# Shaping a nanobody against a Bacteroides DUF6731 protein

The target, a DUF6731 family protein from Bacteroides (possibly one domain of it): MVNKKVTCYSVNIPESMDFVQLLLDNEESSLKPFVLDQYRTIELKYTQIQKNGSIVGLFVTTSRKNIPPAHKPGNGDDYTALPLDDGQGLAYPNVFLYDPQFKVLYLETNRMGVSPSKICAYFEARAIRDSIPTFWIEISPLLKKRRMKELKTW

The starting nanobody, numbered sequentially along its chain: QVQLVESGGGLVQAGGSLRLSCAASGNTSGIKGAGWYRQTPGSQRELVATIINFDGSDAGNTNYVDSVKGRFTISGDNAKNTVYLQMSSLKPEDTAVYYCNLLKKIPGRRGFYEYWGQGTQVTVSS

The two are predicted to dock like this:
């Protein structure tokens, strides 16, 4: 994952709960995919624990809204609709790394993908499915430009 | 400040159908999910079905306990602030008091606020 723009966030959940376990528990029968609205779904995919204990993975947003046409440069006005089946959309990934020692989420910036608020909604939806009404999650930006390099050296 | 009114319970023969309704009133903004639970005497209340974000999605996110999959359907009607449990192919083992539950999120507050109905008896005769 070289040369990706990354934004850093703190993750806070109840002390009795473990965000590493939430990230690793992406069982297919869960809220995967989570239906955000009539146009978009969110999935948590490919979570893997690294040797240093960090968790890497992928949030995938699939959207059926504002599907751009296909075009071959140099072919004038030849714009065609993408041939999507029912339920298909364009997939917009966000790669992430979670550092459990400092409870920091490093999230690839992708405007078409998830934001921190959508990640919170995803885990809140899982808590509703699992009947855990005491669950809460807060994902807050760290000081962006001044602190991003300092956090990466950890 | 949400009030829940359950209806639709009763006595039905095995193989029959019932439709439970749970109408919400009061301040219903911020409702994020709903569920149906059931309880028999001497046992803990058990989850039957949940639905998330039923405010306009055709496919809503739903989940069911294995013993009711294929027989029960949870659905919502956002315009009426009502959650339904359609029960089909009923078995004597489905006899229980059924409770509706709503989960509300208030911005700036941690966790979900739970609201429960009074329960409605479902009795399935053999």
């Amino acid at each position: 994952m070289v040369n990706k723009k990354v934004t850093c966030y703190s993750v806070n959940i109840p002390e009795s709960m473990d965000f590493v376990q939430l990230l690793l528990d992406n069982e297919e029968s869960s809220l995967k995919p989570f239906v955000l609205d009539q146009y978009r779904t969110i999935e948590l995919k490919y979570t893997q624990i690294q040797k240093n204990g960090s968790i890497v993975g992928l949030f995938v947003t699939t959207s059926r809204k504002n599907i751009p046409p296909a075009h071959k440069p140099g072919n004038g006005d030849d714009y065609t609709a993408l041939p999507l089946d029912d339920g298909q959309g364009l997939a917009y990934p966000n790669v992430f790394l979670y550092d459990p020692q400092f409870k920091v989420l490093y999230l690839e910036t992708n405007r078409m993908g998830v934001s921190p608020s959508k990640i919170c909604a995803y885990f809140e939806a899982r808590a509703i499915r699992d009947s855990i009404p005491t669950f809460w999650i807060e994902i807050s930006p760290l000081l962006k430009k001044r602190r991003m390099k300092e956090l990466k050296t950890w | 400040q949400v009030q829940l009114v359950e209806s639709g319970g009763g006595l039905v023969q095995a193989g029959g159908s019932l439709r439970l309704s749970c109408a919400a009133s009061g301040n219903t903004s911020g409702i994020k999910g709903a569920g149906w639970y059931r309880q028999t005497p001497g046992s803990q209340r058990e989850l039957v079905a949940t639905i998330i974000n039923f405010d306009g999605s055709d496919a809503g996110n739903t989940n069911y306990v294995d013993s009711v999959k294929g027989r029960f359907t949870i659905s919502g009607d956002n315009a009426k602030n009502t959650v339904y449990l359609q029960m089909s192919s009923l078995k004597p083992e489905d006899t229980a008091v059924y409770y509706c539950n709503l989960l509300k999120k208030i911005p700036g507050r941690r966790g979900f606020y739970e609201y429960w109905g009074q329960g409605t008896q479902v009795t399935v005769s053999s």

Every structure and change in binding here is computed, not measured.

## 1. G111E/F112Y/E114L

Is this mutant worth synthesizing for tighter binding?

Prediction: No, it probably binds far worse.

In the starting design, our first baseline, the binder's CDR3 residue F112 rests against target E124, I128 and P133 and forms a backbone hydrogen bond with P133. Its neighbor E114 also meets P133, while G111 skims that target loop. The mutant cannot be placed reliably, so the cause is unclear.

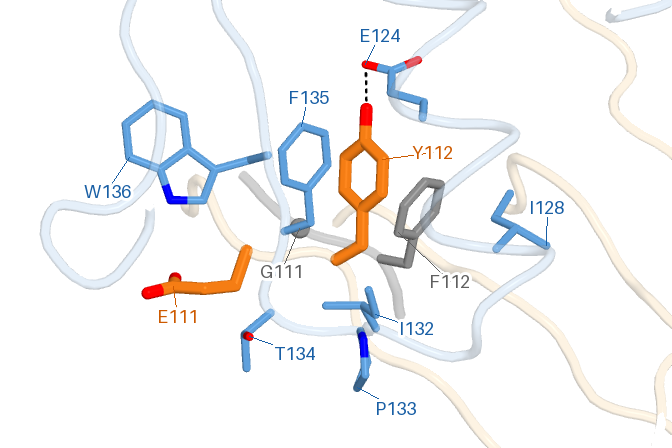
F112Y and G111E near target I128 and P133, with old side chains gray, new ones orange and target residues blue. Only one of the repeated predictions is pictured each time, with dashes for its possible hydrogen bonds; only those that persist from model to model count as bonds in the text.

## 2. I52L/G111E/F112Y

Does this mutant bind more strongly than the baseline?

Prediction: No, binding weakens sharply.

In CDR2, leucine 52 reaches target F34 but gives up R129. In CDR3, E111 meets target T134, Y112 loses target E124, and binder K105 loses its salt bridge to E124. A looser hold on the helix carrying E124 and R129 may contribute.

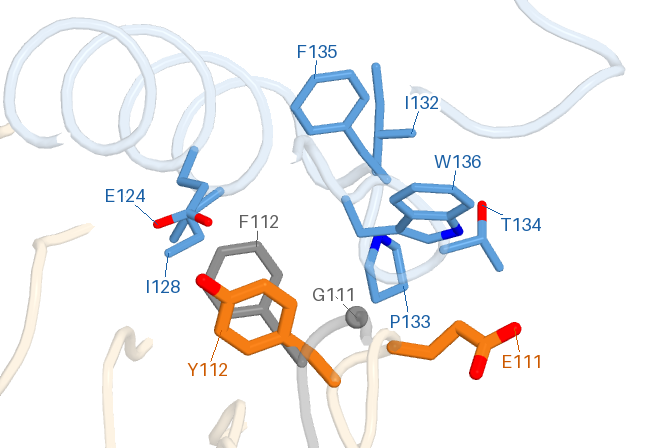
F112Y and G111E beside target E124, I128, P133 and T134.

## 3. K32R/I52V/F54W

Does this mutant leave binding unchanged?

Prediction: No, binding goes up.

The contacts explain little. Valine 52, smaller but still beta-branched, keeps target A125, I128 and R129. CDR1 residue 32 still only grazes target I128, and CDR2 residue 54 still has no consistent partner. Framework L47 does gain target S131. All three replacements carry forward into the new baseline.

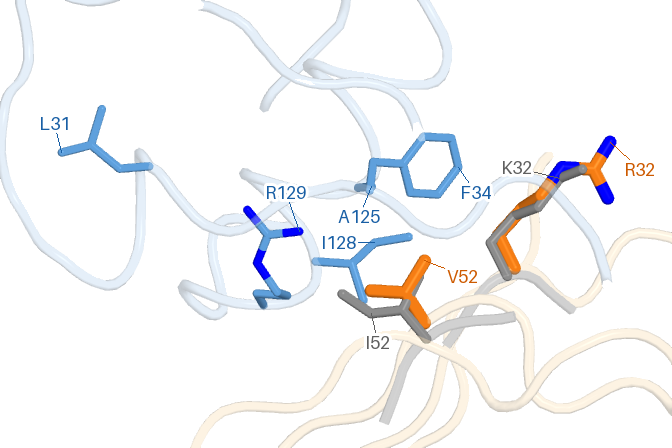
I52V and K32R with target A125, I128 and R129.

## 4. R32Y/I51E/V52E

Do these replacements tend to improve or spoil binding?

Prediction: They spoil it badly.

No dependable binding mode emerges. In the baseline, binder V52 lies against the target helix, and R32 and I51 brush its I128. Two new negative charges beside this nonpolar patch could be costly, since charged groups resist losing their water.

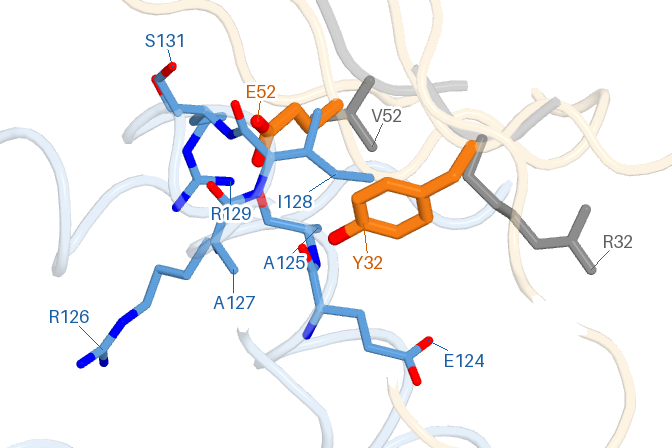
V52E and R32Y laid onto the baseline's pose, near target E124, A125, I128 and R129.

## 5. D58Y/G111P/F112L

Is this one worth making if the goal is tighter binding?

Prediction: Yes, it likely binds better.

Where glycine skimmed the surface, binder P111 settles against target T134 and W136, and its ring may also stiffen CDR3. L112 keeps target E124 and I128 but releases P133. In CDR2, Y58 drops the aspartate's contact with target V35.

Elsewhere, binder W54 gains target A121 and binder N63 hydrogen-bonds to target K32, while the salt bridge from binder K105 disappears. The gain belongs to the trio, which joins the baseline.

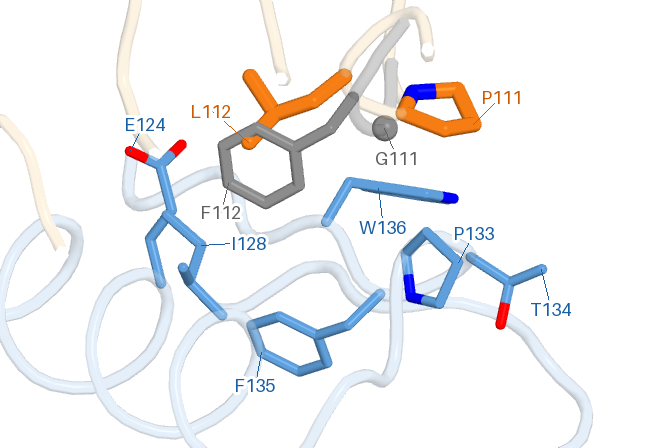
F112L and G111P with target E124, I128, T134 and W136.

## 6. R32K/L103N/R110L

Does this combination strengthen binding?

Prediction: No, binding becomes much weaker.

In the current baseline, binder R32 forms a salt bridge with target E124, and CDR3's R110 forms one with target E138 while leaning on W136. Both bridges vanish, and L110 hardly reaches W136. Also in CDR3, polar N103 only brushes target I128, which leucine covered. Lost charge pairing and lost nonpolar contact plausibly add up.

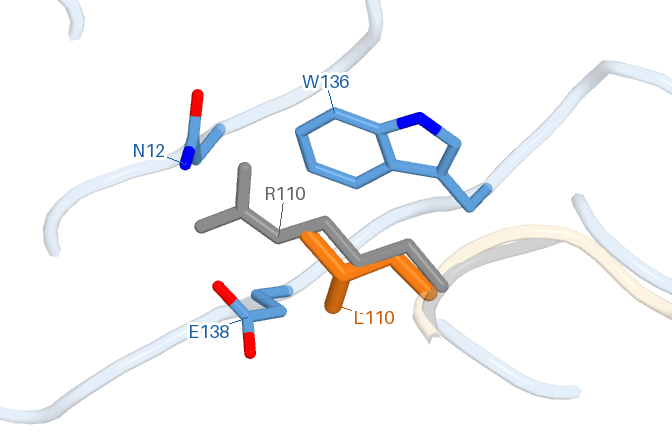
R110L near target W136 and E138.

## 7. V52L/G108P/P111E

Does binding stay the same with these replacements?

Prediction: No, it goes down.

Binder L52 adds target F34, E111 keeps target T134 and W136, and CDR3 position 108 stays free of regular contact. Binder L112 shifts from target E124 to P133, and L47 leaves target S131. With gains beside the losses, the contacts give no clear explanation.

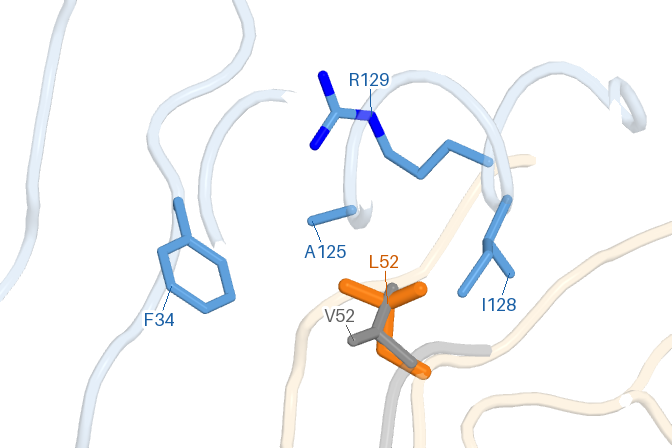
V52L among target F34, A125, I128 and R129.

## 8. R32E/T50K/R110Y

Does this set help or harm binding?

Prediction: It harms it severely.

The mutant has no trustworthy placement, so only the baseline offers clues. Binder E32 would face target E124 with a like charge, and Y110 cannot form a salt bridge with target E138. A long lysine also replaces CDR2's T50, which hydrogen-bonds to the backbone of target R129.

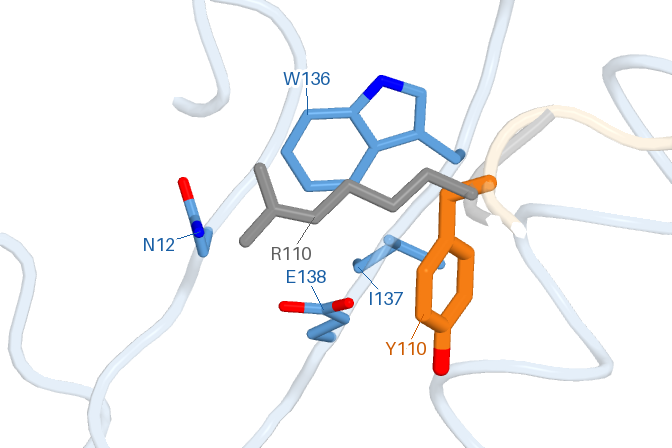
R110Y laid onto the baseline's pose, near target W136 and E138.

## 9. V52H/P111L/L112V

Would this mutant repay synthesis as a tighter binder?

Prediction: No, it probably binds much worse.

Binder H52 spreads onto target F34, A121 and E124, but Y37 and L47 lose contact with target S131, and T50 loses its hydrogen bond to target R129. L111 scarcely meets target W136, and V112 leaves the helix for target P133. The bulkier histidine may lever the framework away, though the CDR3 changes could matter too.

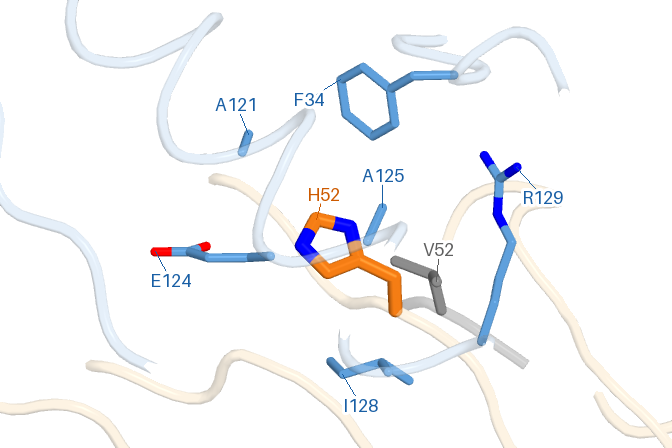
V52H with target F34, A121, E124, A125 and I128.

## 10. D55I/P111E/E114L

Do these replacements give stronger binding than the baseline?

Prediction: No, binding drops steeply.

Binder E111 only skims the target's T134 and W136, where proline sat firmly, while L114 keeps target P133. In CDR2, position 55 goes from no regular partner to grazing target D37. Next door, W54 comes away from target F34, L36 and A121, a loss of nonpolar contact that may outweigh binder N53's new hold on target F34 and V35.

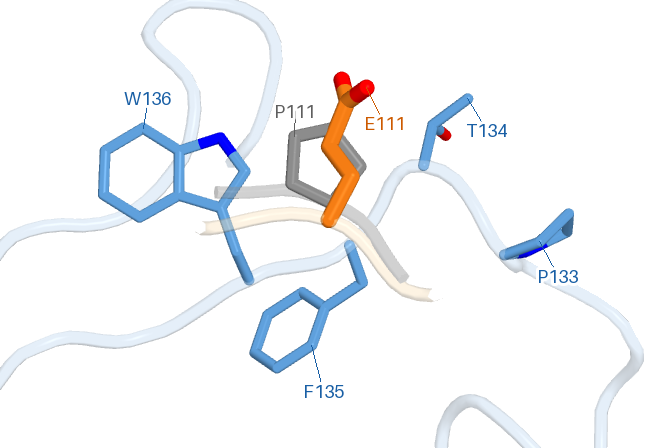
P111E beside target P133, T134 and W136.

## 11. T50I/R110Q/P111L

Is binding unaffected in this mutant?

Prediction: No, it falls a long way.

Isoleucine 50 touches target I128 and R129 but lacks threonine's hydroxyl, and the hydrogen bond goes. Binder Q110 reaches target E138 with a neutral hydrogen bond in place of the salt bridge, and L111 loses target W136. Framework Y37 and L47 both leave target S131. Staying close, it seems, does not make up for weaker polar pairing.

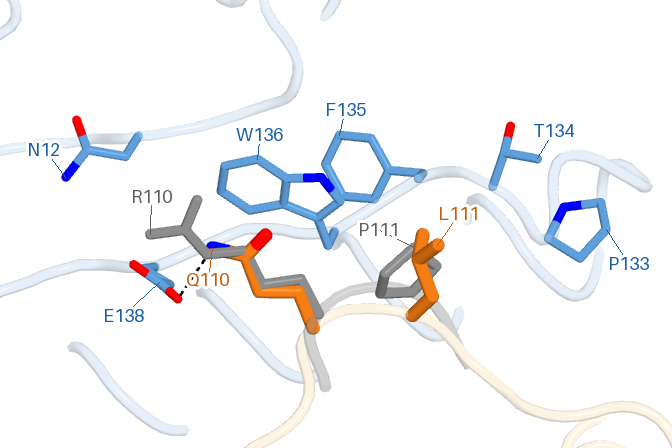
R110Q and P111L with target T134, W136 and E138.

## 12. G33S/R110K/L112P

Is binding improved or spoiled here?

Prediction: It is heavily spoiled.

Binder K110 preserves both the salt bridge to target E138 and the contact with W136, so those alone are not enough. P112 abandons target E124 and I128 for T134. In CDR1, S33 presses on target I128, which glycine hardly touched, and binder Y37 and L47 again lose target S131. The nanobody may be sitting differently on the helix.

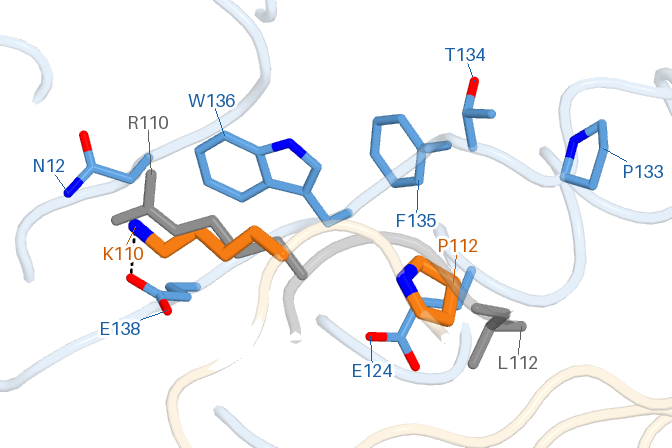
R110K and L112P near target E124, T134, W136 and E138.

## 13. G33I/I51F/V52G

Is this a mutant to synthesize for better affinity?

Prediction: No, expect far weaker binding.

No reliable complex is found. Binder positions 33 and 51, both at the edge of target I128, grow larger, while position 52 loses the side chain that covered target A125 and I128. Crowding beside a new gap is a possible cause.

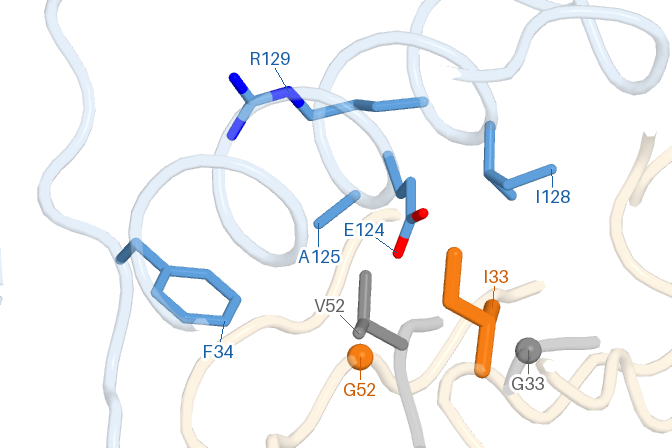
V52G and G33I near target A125, I128 and R129.

## 14. I51K/A59M/E114K

Does this trio tighten binding?

Prediction: No, it loosens it greatly.

Locally, little changes. Binder K51 still grazes target I128, K114 still meets target P133, and CDR2's M59 loses only a faint contact with target V35. Binder Y58 gains target D37, but W54 parts from target F34, L36 and A121. That suggests an indirect effect on how CDR2 sits.

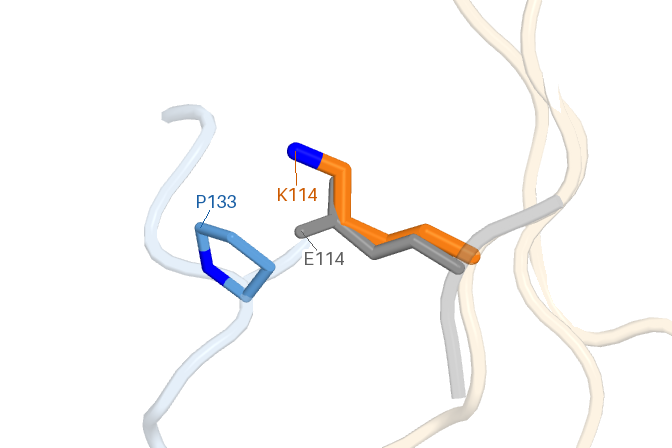
E114K beside target P133.

## 15. P111E/L112Y/E114L

Do these replacements leave binding where it was?

Prediction: No, binding decreases.

Binder Y112 trades target E124 for P133, restoring the backbone hydrogen bond that F112 once made. L114 keeps target P133, but E111 loses proline's close fit on target T134 and W136. The regained bond apparently does not compensate.

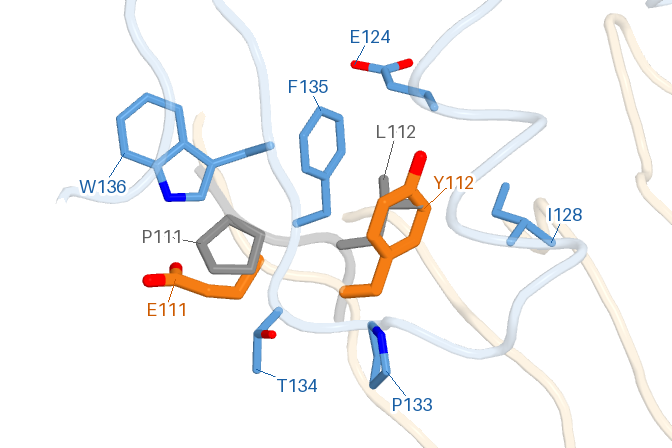
L112Y and P111E with target E124, I128, P133, T134 and W136.

## 16. G33L/L103I/P111I

Do these changes work for or against binding?

Prediction: Strongly against.

The mutant cannot be positioned with confidence. Leucine 33 adds bulk near target I128, isoleucine 103 reshapes a side chain resting on that same residue, and position 111 loses its proline ring. All the new residues are nonpolar, so shape may be the problem.

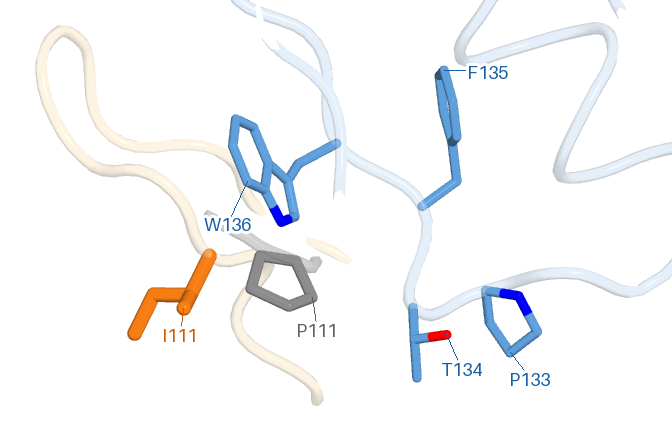
P111I near target P133, T134, F135 and W136.

## What this target wants

The best design combines K32R/I52V/F54W with D58Y/G111P/F112L. Its modelled interface is confident, and it is predicted to bind far better than the start.

Its sequence: QVQLVESGGGLVQAGGSLRLSCAASGNTSGIRGAGWYRQTPGSQRELVATIVNWDGSYAGNTNYVDSVKGRFTISGDNAKNTVYLQMSSLKPEDTAVYYCNLLKKIPGRRPLYEYWGQGTQVTVSS

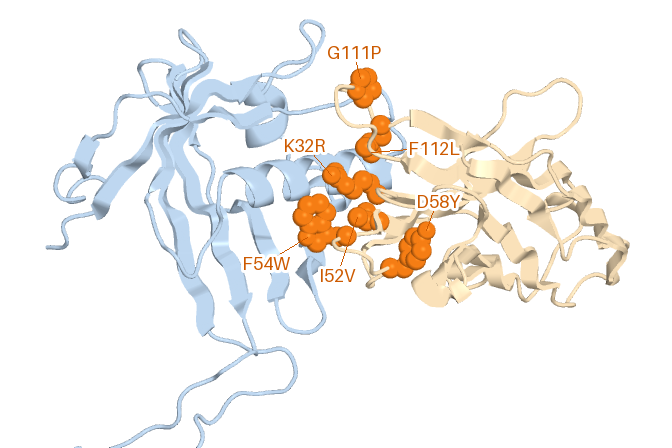
The final complex, with the target pale blue, the binder pale orange and side chains that differ from the start as orange spheres.

Since replacements always came in groups, preferences at single positions are inferences. The predictions favor modest nonpolar side chains around target I128, supplied by binder V52, L103 and L112. They also favor large rings and proline on either side: binder W54 against target F34, L36 and A121, and binder P111 against target T134 and W136.

Positive charge suits the target's glutamates, with binder R32 pairing with E124 and R110 with E138. Hydrogen bonds complete the modelled fit, from binder Y37 to target S131, T50 and N63 to the backbone of target R129, and N61 to the backbone of target V35.

The predictions argue against adding a side chain at binder G33, placing charge at 51 or 52, enlarging V52, or giving up T50, R110 or P111. Above all, they favor keeping W54 and the framework seated on the target, since new contacts elsewhere never made up for their loss.